# Side-chain replacements in a minibinder for leucine--tRNA ligase

The target is bacterial leucine--tRNA ligase.

Target sequence: MLNECGLPEYEEKYLTRNIVTYVVQVNGKIRGKLEVPIDINPENLQTKALEIENVQRFLQGLNIKKIIVVPGKMVSIAAGK

Starting minibinder: SNNGYEIVEFPPAVGELFLKYLNRFDALKKRKGRVTAKDAIKTADDFYRDMEKRGLPNRRAYEILRDTLLSIVENQ

Predicted starting complex, target first:
Amino acid sequence: MLNECGLPEYEEKYLTRNIVTYVVQVNGKIRGKLEVPIDINPENLQTKALEIENVQRFLQGLNIKKIIVVPGKMVSIAAGK
Amino acid sequence: SNNGYEIVEFPPAVGELFLKYLNRFDALKKRKGRVTAKDAIKTADDFYRDMEKRGLPNRRAYEILRDTLLSIVENQ
Repeated sequence: MLNECGLPEYEEKYLTRNIVTYVVQVNGKIRGKLEVPIDINPENLQTKALEIENVQRFLQGLNIKKIIVVPGKMVSIAAGK
Repeated sequence: SNNGYEIVEFPPAVGELFLKYLNRFDALKKRKGRVTAKDAIKTADDFYRDMEKRGLPNRRAYEILRDTLLSIVENQ
């Protein structure tokens, strides 16, 4: 932690948040992007990925089989009938 | 929570290789116009061989790529 002495905990959170870009794919095709904190957990990350309108559009009529996370880089949604 | 699917997180080195072979399959599809289950299995097998060559064998990553590519074939 860069700011151990004298800083309120909420200010430290503001100062240490790094934003990274994830690409979001459905069956190997990029359908969206997310700007999220680097420390986002996989469950929150997949929730945000599934909220993307274009991702939902390409999932219509398909069932999600797996969601693959490559930390700091990608969410890949494997979907099929 | 589980809604009939699983969230799988790969180590970065495995994830980069996974992406390489996923992109290779997409390029194959663009070149051929259509891909087959045989194409999917060959691509997944090549991915596993590359993992072995790099000292990174990961059976789960292989199975997930194979199933993902087969899903692409099914949904084309």

All structures and binding outcomes here are computed predictions, and none has been measured.

## The first helix and the pairing strand

Trial 1. Asp26, in the binder's first helix, forms a salt bridge with target Lys29. Is the binder predicted to bind better with Asp26Glu?

Result: No, about the same. The longer Glu26 only grazes target Gly28 and Lys29, while binder Phe18 gains contact with target Met74. The salt bridge may be worth little, and the starting design remains the current lead.

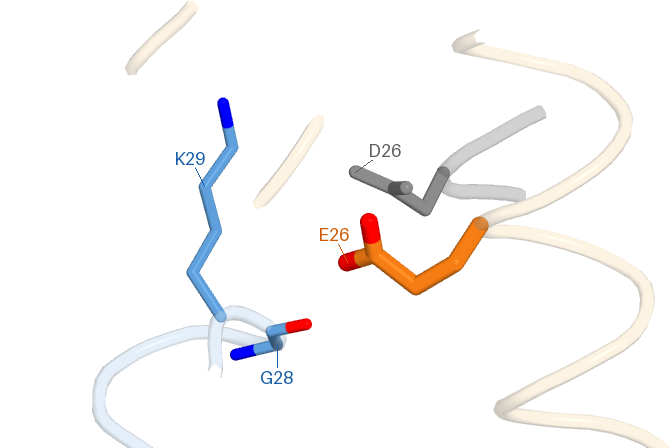
Asp26Glu beside target Gly28 and Lys29, with the old side chain gray, the new one orange and target residues blue. Throughout, dashed lines are the polar contacts of just the one model drawn; the text goes by what most predictions agree on, which may be fewer bonds.

Trial 2. On the binder's strand, Glu6 pairs its backbone with target Ile67 and forms a salt bridge with target Lys66. What would happen to binding if Glu6Gln were introduced?

Result: It would probably weaken. The variant cannot be placed reliably on the target. Glutamine keeps the shape of glutamate without the charge, which suggests that the charge matters.

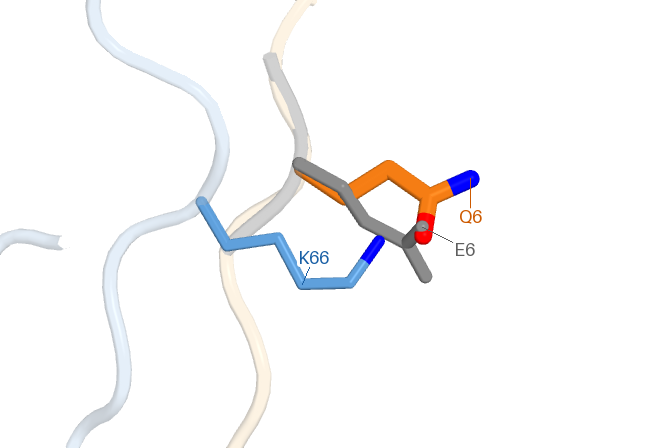
Glu6Gln beside target Lys66.

Trial 3. Asp26Lys reverses the charge of the binder residue paired with target Lys29. Is this a stronger binder, a weaker one, or no change?

Result: A far stronger binder in the prediction, and it becomes the current lead. Lys26 hydrogen-bonds to the backbone of target Gly28, and binder Leu19 gains contact with target Val70, although binder Glu6 and Glu16 lose their salt bridges. A long hydrogen-bond donor may suit this loop because it can reach the backbone.

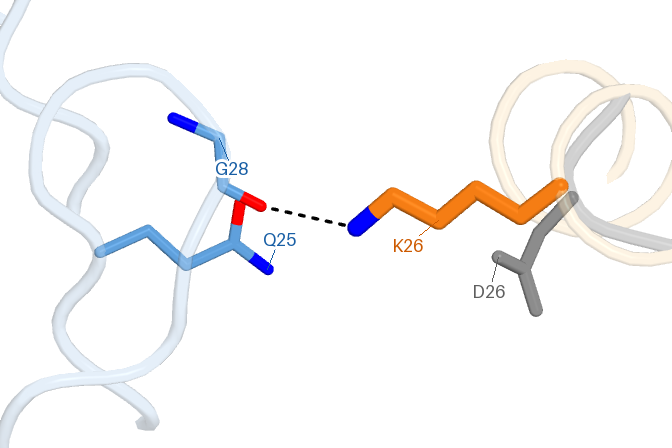
Asp26Lys near target Gln25 and Gly28, with the old binder laid onto the new pose.

Trial 4. Binder Glu6 now keeps just its backbone bond to target Ile67. Is Glu6Leu at least as good as the current lead?

Result: No, it is predicted to fall far short, with no dependable pose. Even without a direct salt bridge, an acid may suit the nearby target lysines better than a hydrocarbon does.

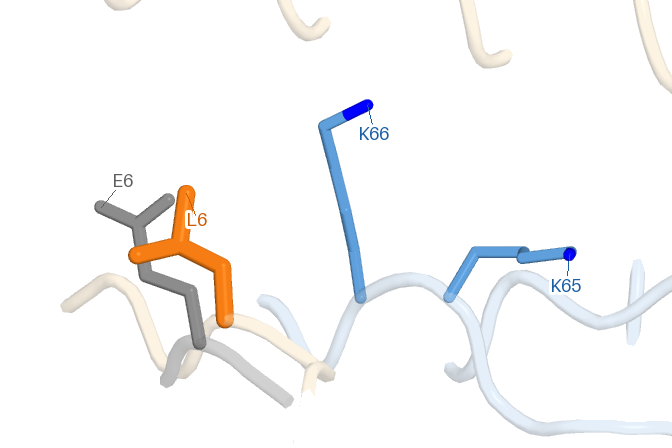
Glu6Leu beside target Lys65 and Lys66.

Trial 5. Glu16, in the binder's first helix, only brushes target Val70 and Lys73. Does Glu16Asp improve binding?

Result: Yes, predicted binding is better, and the replacement is carried forward. Asp16 forms a salt bridge with target Lys73, probably because the shorter side chain holds its charge in a better position.

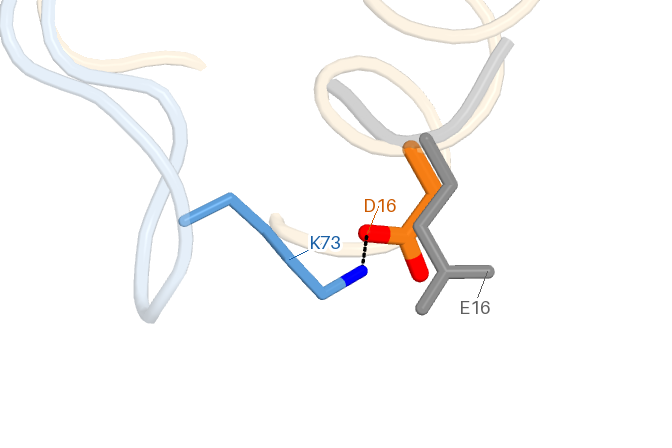
Glu16Asp beside target Lys73.

## Along the strand and its flanking loops

Trial 6. Binder Ile7 rests against target Gln46, while binder Phe10 lies on target Ile68 and shares a backbone hydrogen bond with Val69. Suppose Ile7Arg and Phe10Leu were introduced together: how would binding respond?

Result: It would probably weaken a great deal. Yet Arg7 makes a salt bridge with target Glu43 and a hydrogen bond to Gln46, and Leu10 keeps the same partners as Phe10. These contacts do not explain the loss, and neither replacement can be blamed alone.

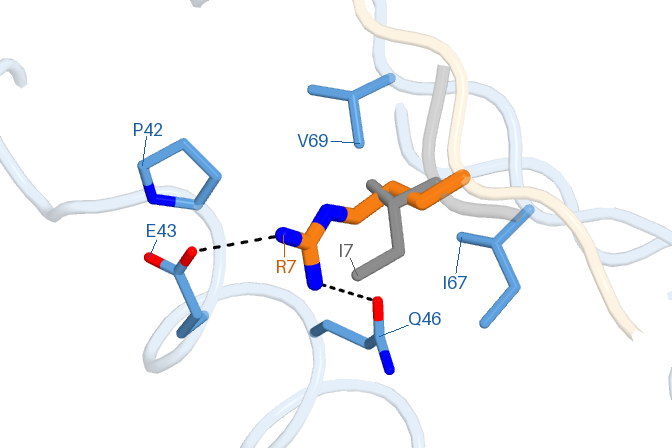
Ile7Arg among target Pro42, Glu43, Gln46, Ile67 and Val69.

Trial 7. Binder Ile7 touches target Gln46, and binder Gly15 just reaches target Val70. Does Ile7Ser with Gly15Tyr count as stronger, weaker or unchanged?

Result: Much weaker, by prediction, and no clear binding arrangement emerges. Serine may give up useful packing, or tyrosine may crowd the space beside glycine, but the trial cannot separate the two.

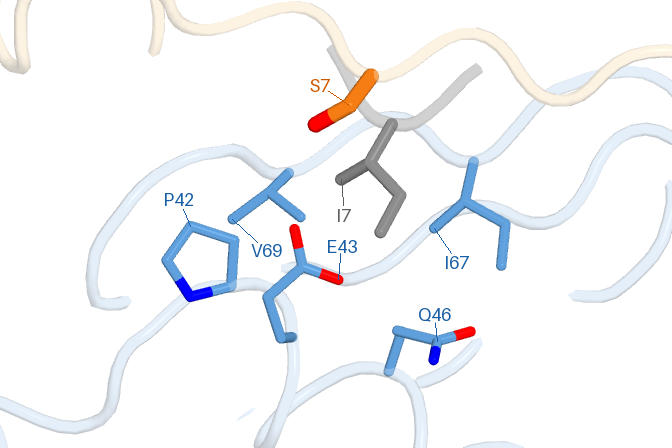
Ile7Ser near target Pro42, Glu43 and Gln46, with the variant laid onto the earlier design's pose.

Trial 8. Binder Asp16 holds the salt bridge to target Lys73. Does Asp16Phe at least match the current lead?

Result: No, its computed binding is far poorer, and its placement is uncertain. A phenyl ring cannot form the salt bridge, which fits a preference for a short acid here.

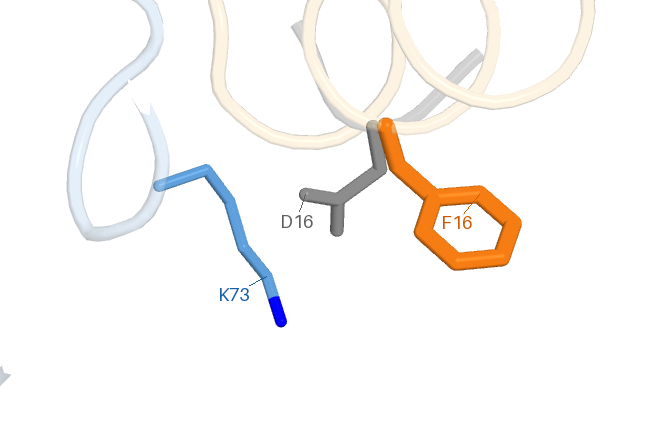
Asp16Phe beside target Lys73.

Trial 9. Glu9, at the end of the binder's strand, sits against target Pro42, Val69 and Pro71. Does the binder do better with Glu9Ile?

Result: No, predicted binding is about the same, so the current lead keeps Glu9. Ile9 touches the same nonpolar residues, suggesting that this patch has no need for the charge.

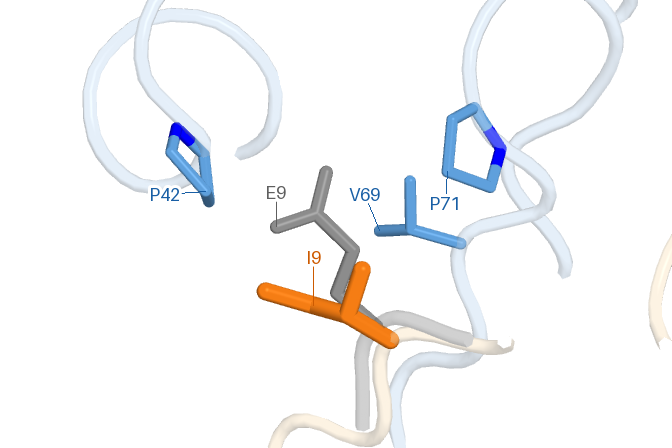
Glu9Ile against target Pro42, Val69 and Pro71.

Trial 10. Binder Ser1 hydrogen-bonds to target Glu43, and binder Phe10 contacts target Ile68 and Val69. What would Ser1Asn together with Phe10Asn do to binding?

Result: It would likely drop sharply. No trustworthy pose is found. Losing the ring over target Ile68 is a plausible cause, though the replacement at position 1 may contribute.

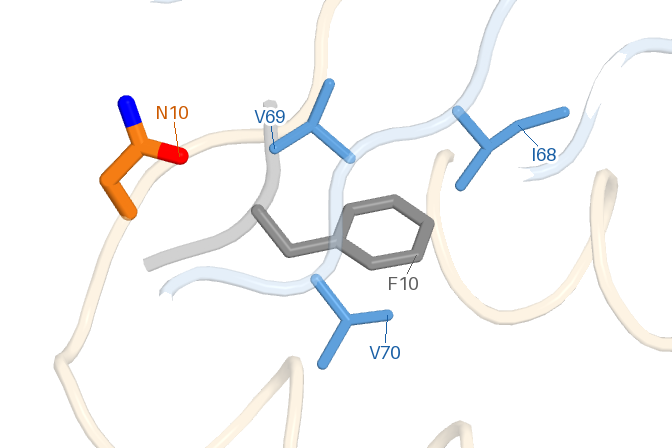
Phe10Asn near target Ile68, Val69 and Val70, with the variant laid onto the earlier design's pose.

## Around target Gln25 and Gly28

Trial 11. In the current lead, Lys26 hydrogen-bonds to target Gln25 and the Gly28 backbone. Where does Lys26Thr belong: stronger, weaker or no change?

Result: A far weaker predicted binder. Thr26 touches target Gly28 but makes neither hydrogen bond, presumably for lack of reach. Elsewhere, binder Glu6 regains its salt bridge to target Lys66 and binder Phe18 meets target Ile68, but the binder's own Lys29 comes close to the like-charged target Lys29.

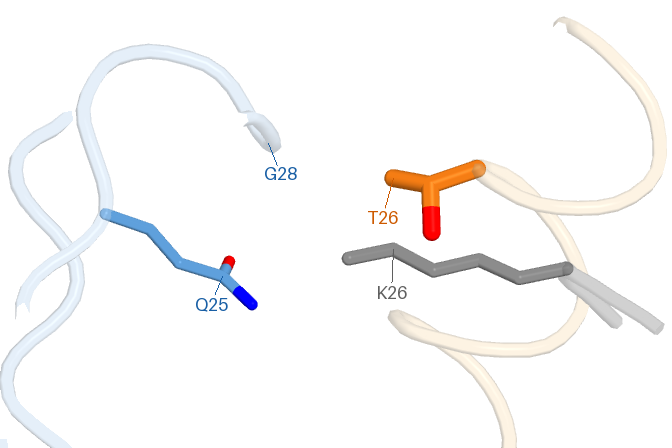
Lys26Thr beside target Gln25 and Gly28.

Trial 12. One helical turn away, binder Leu22 leans on target Met74. If the current lead sets the bar, does Leu22Tyr clear it?

Result: No, it is expected to fall short. Tyr22 keeps that contact and hydrogen-bonds to target Gln25, but binder Lys26 loses its own bond to Gln25. The two side chains may be competing for one partner.

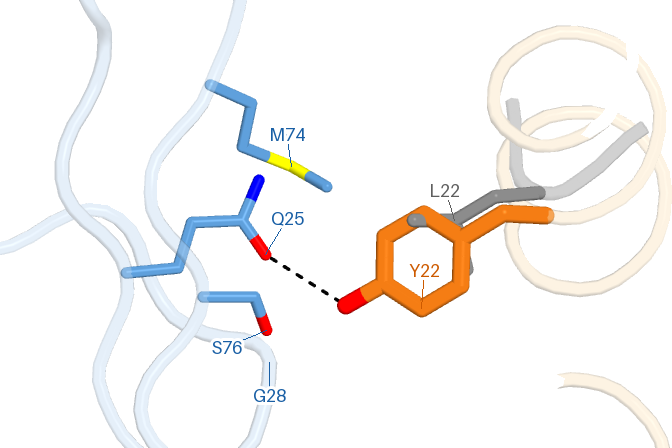
Leu22Tyr among target Gln25, Gly28, Met74 and Ser76.

## The two faces of the strand

Trial 13. Binder Ile7 lies against Gln46 in the target's helix. Is binding better with Ile7Val?

Result: No, it is modelled as far worse. Val7 still touches target Gln46, and binder Glu6 adds a backbone bond to target Lys65, but binder Tyr5 loses its hydrogen bond to Gln46. Valine may be too small to keep this region well seated.

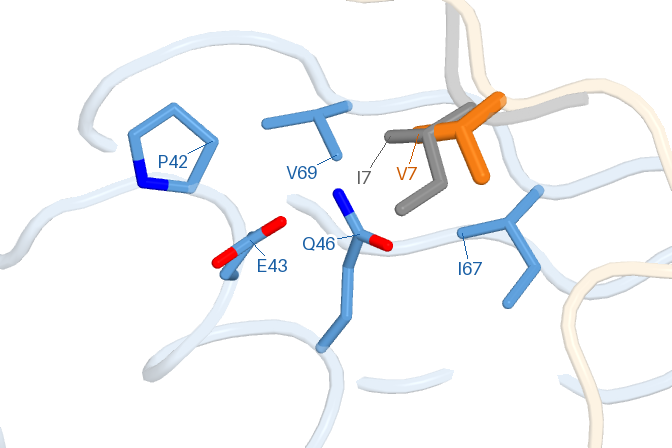
Ile7Val among target Pro42, Glu43, Gln46, Ile67 and Val69.

Trial 14. Binder Glu6 pairs through its backbone with target Ile67. Suppose Glu6Tyr were introduced: what would become of binding?

Result: It would probably weaken greatly, and the variant has no convincing pose. Glutamine, leucine and tyrosine differ widely but all lack negative charge, which points to that charge as the useful feature.

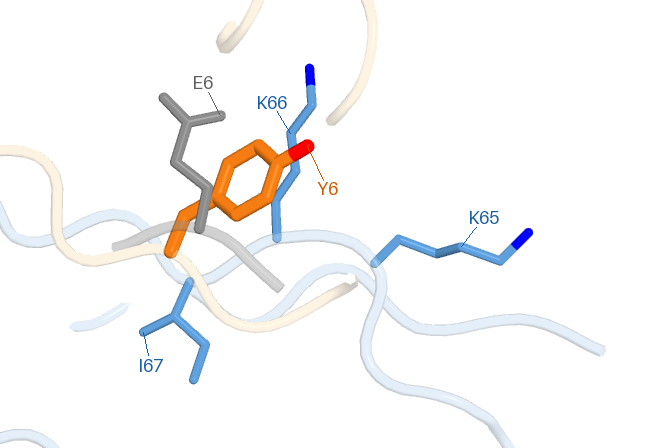
Glu6Tyr beside target Lys65, Lys66 and Ile67.

Trial 15. Ile7Leu keeps the size of the binder side chain touching target Gln46 but moves its branch point. Stronger, weaker or no change?

Result: A stronger predicted binder, which becomes the current lead. Leu7 reaches target Pro42, Glu43 and Ile67 as well as Gln46, and binder Val8 gains contact with target Ile68. Branching farther from the backbone seems to fill the space between the target's helix and strand better.

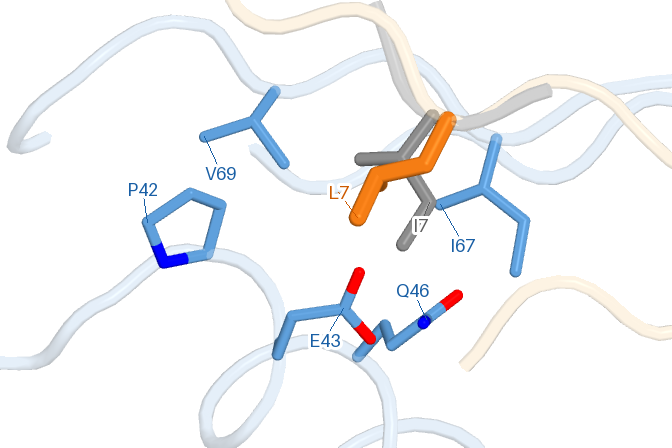
Ile7Leu among target Pro42, Glu43, Gln46, Ile67 and Val69.

## Around the target's Pro71 turn

Trial 16. Binder Phe18 makes only glancing contact with target Val70 and Met74. Is Phe18Met at least the equal of the current lead?

Result: No, it falls far below in the prediction, and its position on the target is unresolved. Such light contacts do not explain the loss. The ring may instead support the binder's own fold.

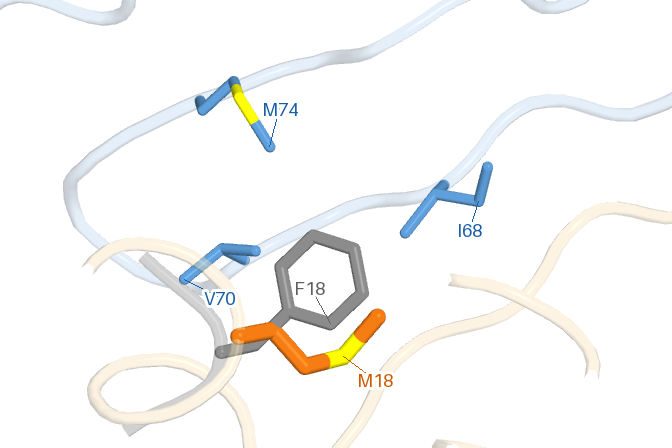
Phe18Met near target Ile68, Val70 and Met74.

Trial 17. Binder Glu9 touches target Pro42, Val69 and Pro71, while binder Leu19 touches target Val70, Lys73 and Met74. Does the binder bind better with Glu9Val and Leu19Ile together?

Result: Yes, it is predicted to bind better, and both replacements are kept. Each new residue retains the old one's partners. Binder Ile72 gains contact with target Gly28, while binder Val8 and Pro12 lose contact with target Ile68 and Pro71, respectively. The contacts offer no clear explanation, and neither replacement can take the credit alone.

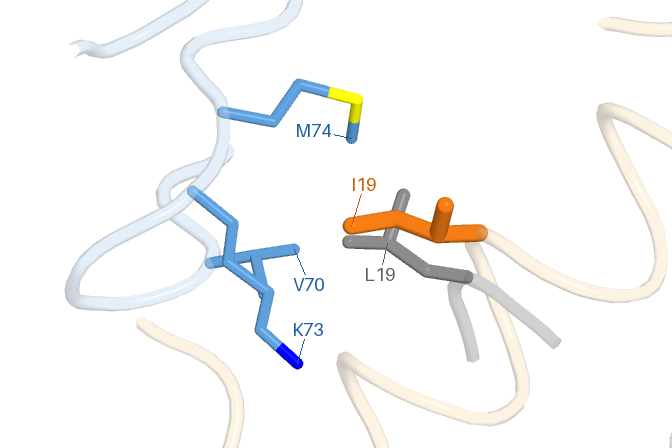
Leu19Ile against target Val70, Lys73 and Met74.

## What this target wants at the interface

The best design overall carries Ile7Leu, Glu9Val, Glu16Asp, Leu19Ile and Asp26Lys, and is predicted to bind far better than the start.

Final sequence: SNNGYELVVFPPAVGDLFIKYLNRFKALKKRKGRVTAKDAIKTADDFYRDMEKRGLPNRRAYEILRDTLLSIVENQ

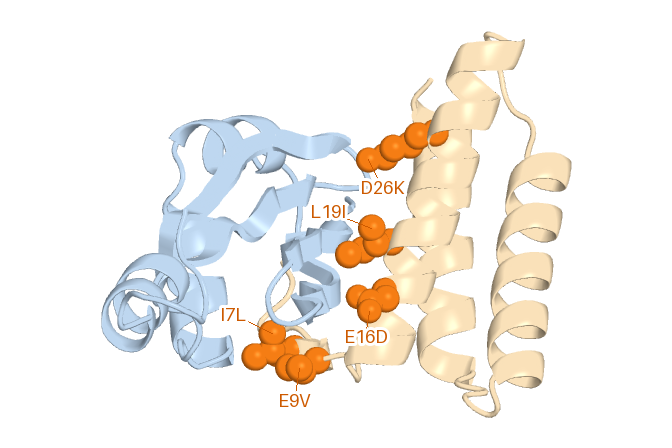
The whole final complex, with the target pale blue, the binder pale orange and side chains that differ from the start as orange spheres.

The predictions favor a binder whose residues 6, 8 and 10 form backbone hydrogen bonds along the target strand from Lys65 to Val69, with binder Tyr5 bonding to target Gln46. In this stretch of the binder, they prefer glutamate at 6, near the target's lysines, and leucine at 7, against its helix. Position 9 accepts glutamate or a branched nonpolar residue. Phenylalanine at 10 looks worth keeping, though it is only ever replaced alongside another residue.

On the binder's first helix, the predictions favor aspartate at 16 for target Lys73 and lysine at 26 to reach the backbone of target Gly28. Between them, binder Phe18, Ile19 and Leu22 supply a nonpolar face near target Met74. From the third helix, binder Ile64 and Ile72 add packing that no trial tests directly.

The computed outcomes argue against removing the binder's charge at 6 or 16, shortening its side chains at 7 or 26, trading the ring at 18 for methionine, or placing tyrosine at 22.